The DUF2188 domain-containing protein from Streptomycetaceae poses a mixed chemical problem. The site runs across β-strands to a helix and its adjoining loop, with charged side chains scattered among small hydrophobic patches. A binder has to cover those patches while satisfying the polar groups it buries.

The target sequence is: MATQNYYAAVHVRTASGDLATIYHDTSGPVGMPASQVRAAAEKAALRQIPDGTIEGSRVSTDGKHH

The starting binder, a 124-residue nanobody, is: EVQLLESGGGEVQPGGSLRLSCAASGFTFSDYYMSWYRQAPGKQREWVSIIYVSGTTNYAESVKGRFTISRDNAKNTLYLQMSSLRAEDTAVYYCARIPVGNGDYSTDPPGPYWGQGTLVTVKP

Folding the sequences together gives this model.
Amino acid sequence: MATQNYYAAVHVRTASGDLATIYHDTSGPVGMPASQVRAAAEKAALRQIPDGTIEGSRVSTDGKHH
Amino acid sequence: EVQLLESGGGEVQPGGSLRLSCAASGFTFSDYYMSWYRQAPGKQREWVSIIYVSGTTNYAESVKGRFTISRDNAKNTLYLQMSSLRAEDTAVYYCARIPVGNGDYSTDPPGPYWGQGTLVTVKP
């Protein structure tokens, strides 16, 4: 089964009002739904900043987030 | 030019200790959340610990009680004190700057947000 890397950037509004960008790398089968990658990345970001609020996220396969 | 240079890695026995350092330059270090990640051979890079601008810290469950993140803003340096090391802690450890903006995400700051890494090997 072929695999590839997925890269996510999650934008977290901290309790102090800052907008932090948390990067999350993962590996999975080719064709993994972007929504699944995004959901995993958002959960990981909230582990780091538990009182933060997710304001957006992006997923890519080439490490670029714009 | 943002630069993050990790050091302090090496070989240790199980139960041993190491202190990792990350020398930061090219940005106002004290304004940023900073973190450590690690990547074992053949595995994804995983989060280890984060320290906020305020000094608040948080840890992955697998390292709680064994690792301590700290920062010295006067020296632009991030630290990771590792103790009670285990074989599963073997990895390349990366320092990361957490980008912080006060506005539109359409103009995120450019990378890199990672250092080159420092290898920690815990002997079996």

All structures and binding effects here are model predictions, not experimental findings. Numbering is sequential along each chain, with no antibody scheme.

In the starting design, our first lead, CDR3 pairs its backbone with target strand residues L19 and T21. CDR2 and framework W47 cover target R47 to I49, while Y33 of CDR1 spans target T14 and I49.

The first variant is Y52->L + P99->D. In CDR2, Y52 touches target I49 and hydrogen-bonds to the target's Q48 backbone; in CDR3, P99 rests against target T21 and Y23. In terms of predicted binding, the pair is neither a gain nor a loss, and is not kept. L52 has no steady partner and D99 retains only the backbone bond to target T21. New contacts from binder Y33 to target D18 and A20 may compensate.

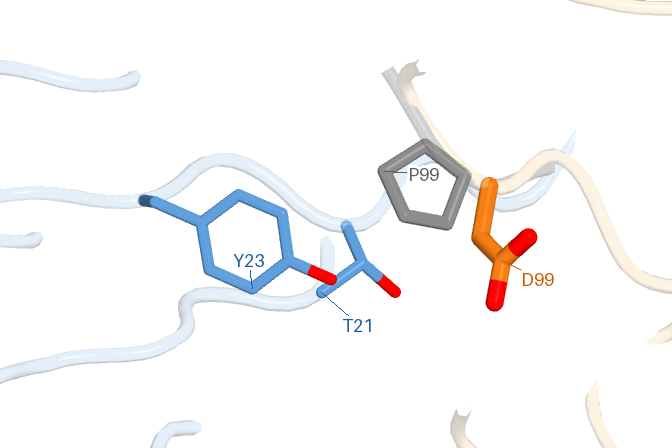
P99->D beside target T21 and Y23, with the old side chain gray, the new one orange and target residues blue. Here and below, any dashes link polar atoms that lie close in one sampled model; the text goes by what most predictions agree on, which may be fewer bonds.

P99->L + N102->V changes the same proline along with a CDR3 asparagine that has no steady contact. The thing to know about this pair is that it weakens the modelled interaction. No reliable pose emerges, so I can only suspect that proline helps shape the loop.

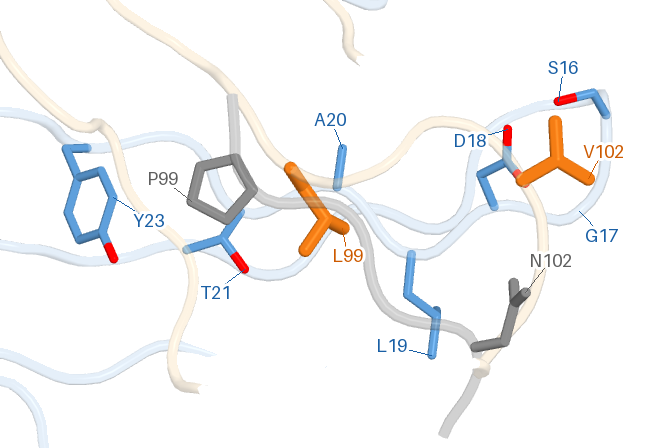
P99->L + N102->V overlaid on the lead's pose, along target S16 to T21 and Y23.

N58->W replaces a CDR2 hydrogen bond to the backbone of target R47. For predicted binding to the target, the mutation is detrimental. The binder cannot be placed with confidence; a bulky indole probably cannot reproduce the small amide's bond.

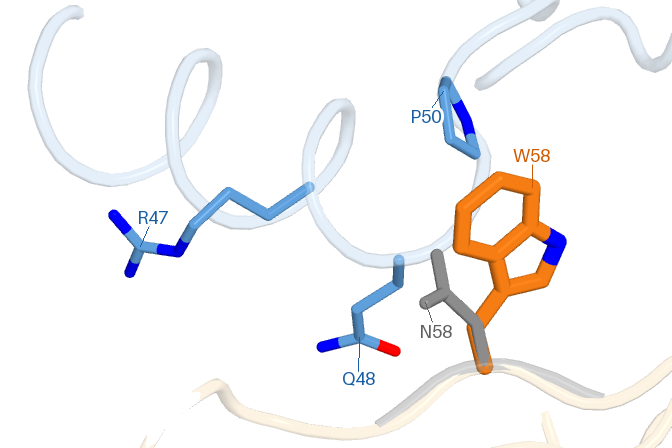
N58->W overlaid on the lead's pose, near target R47, Q48 and P50.

Y33->K + G101->Y alters the ring on target T14 and I49 and the CDR3 glycine paired with target L19. Swapped into the current lead, these mutations impair computed binding. The pose is uncertain, and either lost aromatic packing or crowding at the strand could be responsible.

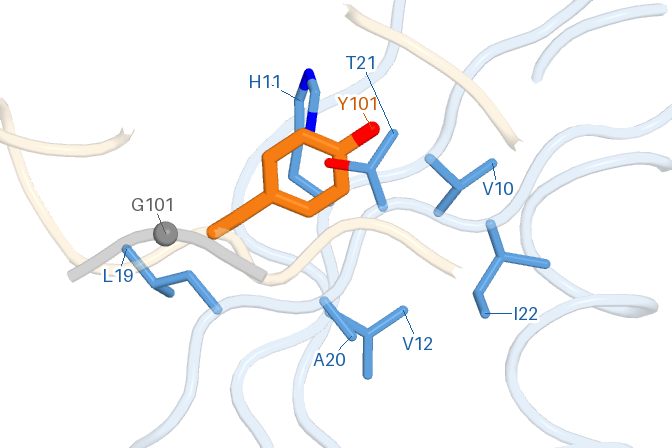
G101->Y overlaid on the lead's pose, by target V10 to V12 and L19 to I22.

V100->P changes the CDR3 valine lying against target D18. In terms of predicted binding, it is a step backward. There is no dependable pose to read, but proline may distort the backbone between the two strand-pairing residues.

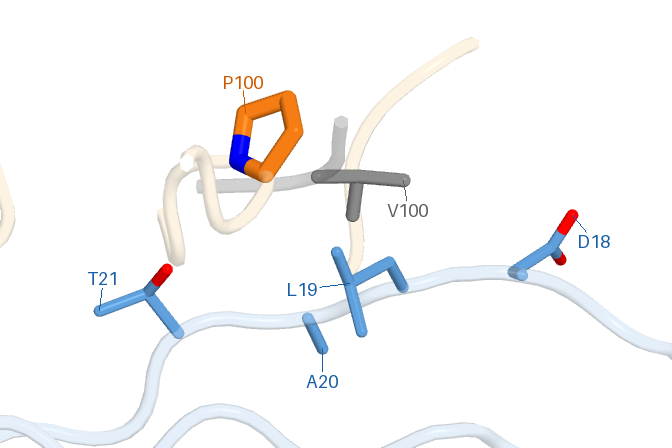
V100->P alongside target D18 to T21.

G101->T + N102->K revisits the glycine bonded to target L19 and its unengaged neighbour. This pair strengthens the modelled interaction and becomes the current lead. T101 keeps the backbone bond, K102 has no steady partner, and the binder's G103 backbone now bonds to target R13. Threonine's preference for extended backbone may help, though neither mutation is tested alone.

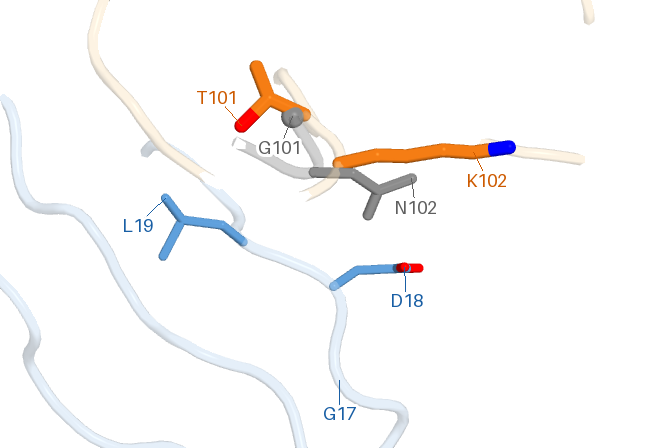
G101->T + N102->K next to target G17, D18 and L19.

G103->W + Y105->H changes the glycine bonded to target R13 and a CDR3 tyrosine grazing target H11 and L19. For predicted binding, the combination is strongly detrimental. No convincing pose remains, perhaps because the loop needs glycine's flexibility at 103.

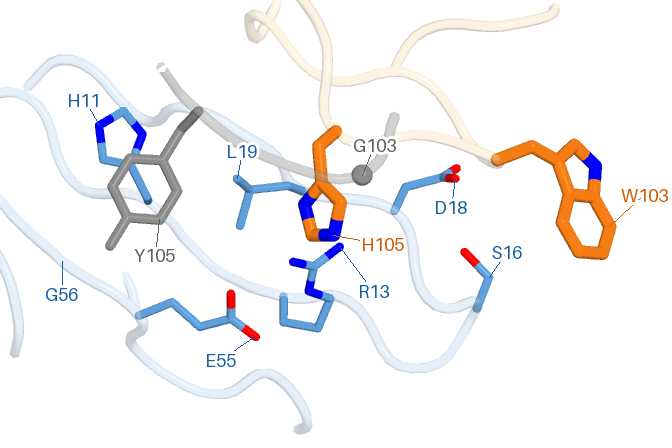
G103->W + Y105->H overlaid on the lead's pose, near target H11, R13 and L19.

V53->R + Y105->S replaces a CDR2 valine with no steady contact and that same grazing tyrosine. Swapped in, the pair greatly boosts computed binding, and both mutations carry forward. R53 forms a salt bridge with target D18, while S105 just brushes target L19. Binder Y33 leaves target I49 to hydrogen-bond with T14 and cover D18 and A20. The charge pair is a plausible cause, but the smaller residue at 105 may contribute.

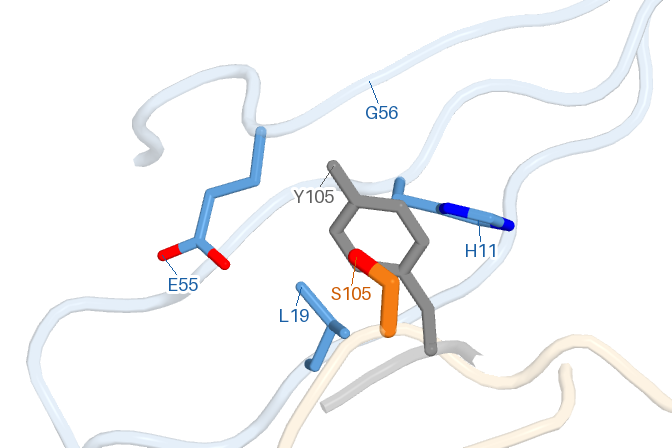
Y105->S among target H11, L19, E55 and G56.

S106->F changes a CDR3 serine with no lasting target contact. In terms of predicted binding, it is an improvement, and it joins the current lead. F106 settles against target H11 and T21, probably burying surface that serine cannot reach. Binder D104 gains a salt bridge to target R13, while P99 gives up its packing against target T21.

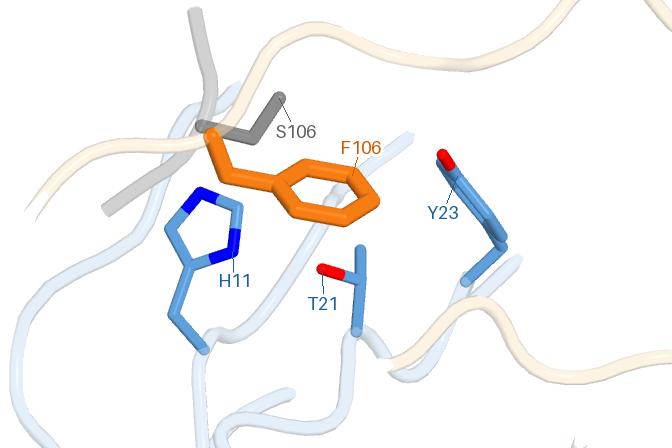
S106->F with target H11, T21 and Y23.

T101->L + F106->H alters that phenylalanine and the threonine lying on target L19. Together they weaken the modelled interaction. L101 preserves threonine's contacts, but H106 only skims target H11, L19 and E55, and binder K102 loses hydrogen bonds it has acquired to target R13 and S16. Poorer packing by the more polar ring is one likely factor.

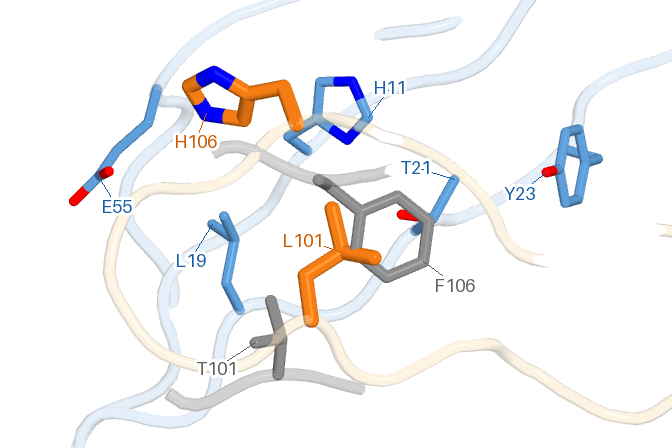
T101->L + F106->H near target H11, L19, T21 and E55.

Y33->K, now alone, removes a ring that covers target T14, D18 and A20 and hydrogen-bonds to the first two. For predicted binding, it is severely detrimental. The pose is unresolved; presumably a flexible, charged chain cannot replace the flat packing surface.

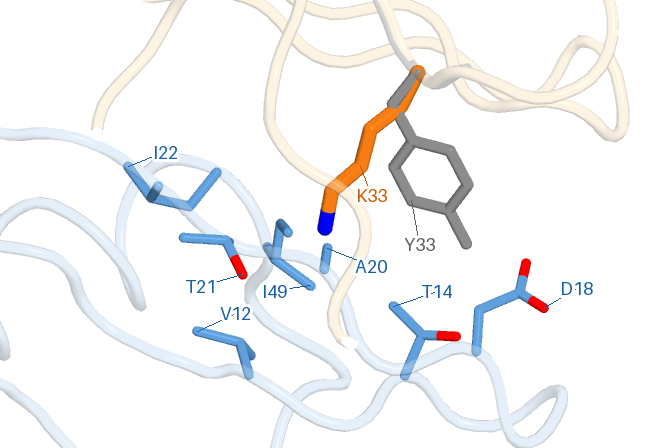
Y33->K overlaid on the lead's pose, by target T14, D18, A20 and I49.

P109->I changes a CDR3 proline in glancing contact with target Y23. Swapped into the current lead, it does not appreciably alter computed binding and is left behind. I109 packs against target Y23 and bonds to it through its backbone, but losses elsewhere, including the bridge from D104 to target R13, may cancel that gain.

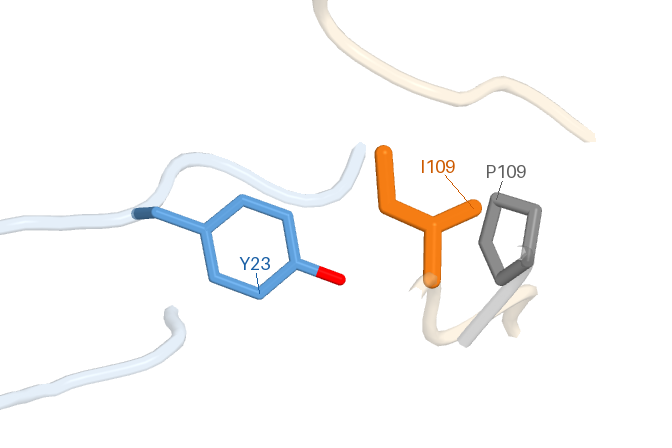
P109->I beside target Y23.

Y52->N + R53->N replaces the tyrosine now touching target T14, I49 and D51 and the arginine paired with target D18. In terms of predicted binding, this is a large step backward. Neither asparagine holds a contact, probably because both are too short and neither offers a charge.

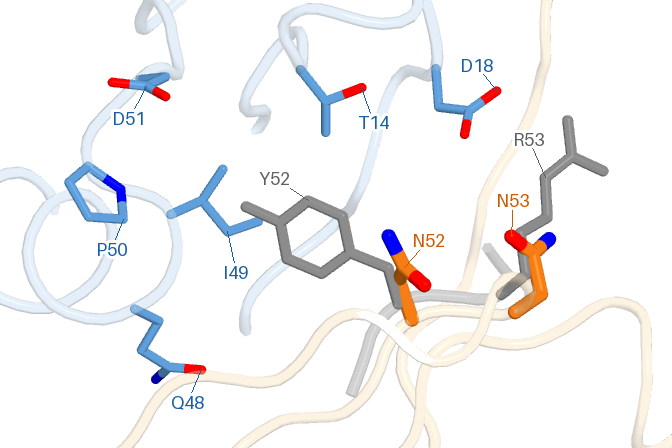
Y52->N + R53->N with target T14, D18, I49 and D51.

Y52->L + I98->L changes that tyrosine and the CDR3 isoleucine against target I22. The expected effect is a weaker interaction. The pose shifts, with L52 disengaged and L98 moving onto target Y23. Leucine at 52 is tolerated in the first variant, so the cost may come from position 98 or from the tyrosine's different contacts in this lead.

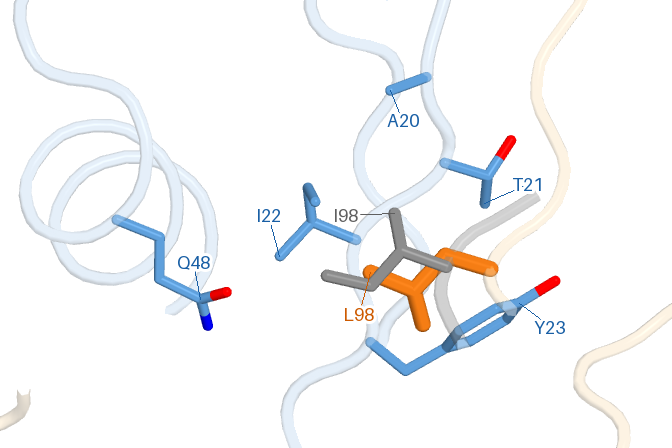
I98->L near target A20 to Y23 and Q48.

Y33->F removes only the hydroxyl from the tyrosine bonded to target T14 and D18. For predicted binding, it is neutral, and tyrosine stays. F33 still covers target T14, D18 and A20, and also reaches I49. Set beside the lysine result, this suggests that the ring matters more than its hydrogen bonds.

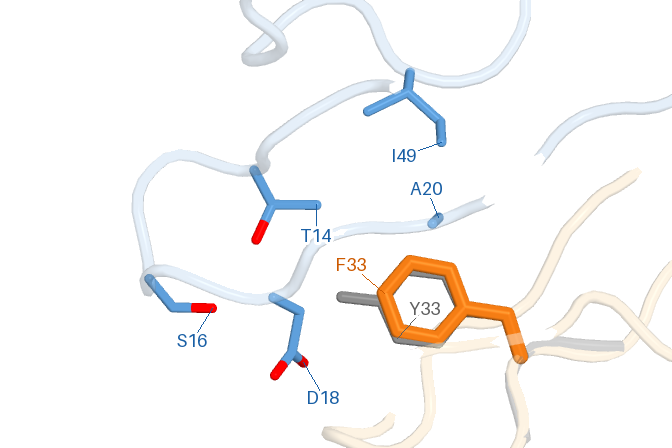
Y33->F among target T14, D18, A20 and I49.

K102->I + F106->Y changes the lysine now bonded to target R13, S16 and D18, and the ring on target H11 and T21. Swapped in, the pair sharply impairs computed binding. The binder adopts a different pose, with I102 unengaged and Y106 against target Y23, D25 and H65. Losing lysine's salt bridge to target D18, accommodating a new hydroxyl, or both could explain it.

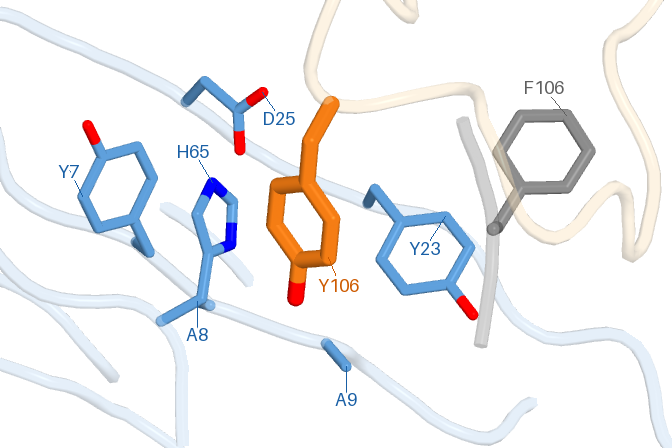
F106->Y with the lead overlaid on the variant's pose, near target Y23, D25 and H65.

Y52->R + S105->Y replaces the ring on target T14, I49 and D51 and a serine now without steady contact. In terms of predicted binding, it is a major step backward. The pose shifts; R52 forms a salt bridge with target D51, and Y105 scarcely reaches target L19. The new charge pair apparently cannot offset lost packing at 52, restored bulk at 105, or both.

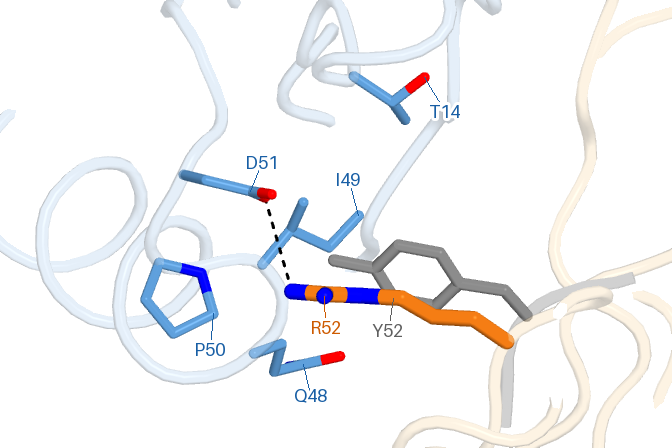
Y52->R beside target T14 and Q48 to D51.

The best design carries V53->R + G101->T + N102->K + Y105->S + S106->F. It has a confidently modelled interface and is predicted to bind far better than the start.

Its sequence is: EVQLLESGGGEVQPGGSLRLSCAASGFTFSDYYMSWYRQAPGKQREWVSIIYRSGTTNYAESVKGRFTISRDNAKNTLYLQMSSLRAEDTAVYYCARIPVTKGDSFTDPPGPYWGQGTLVTVKP

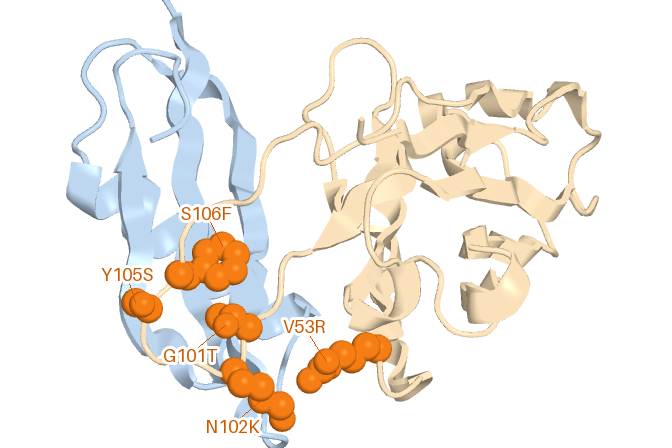
The final complex, target pale blue and binder pale orange, with side chains that differ from the start as orange spheres.

The predictions favor a CDR3 that pairs its backbone with target T21 and L19 through binder positions 99 and 101, here proline and threonine. Around that pairing they favor complementary charges: R53 and K102 for target D18, D104 for target R13, and D108 for target R58. Aromatic rings supply much of the packing: tyrosine or phenylalanine at 33 over target T14 and A20, phenylalanine at 106 on target H11 and T21, and tyrosine at 52 by target I49 and D51. Binder W47 and the small amide of N58 hold the target's helix at R47 and Q48.

The models disfavor lysine at 33, tryptophan at 58 and proline at 100, each tested alone. Paired mutations argue, less directly, against bulk at 103 and 105, more polar rings at 106, and giving up either the ring at 52 or the positive charges around target D18.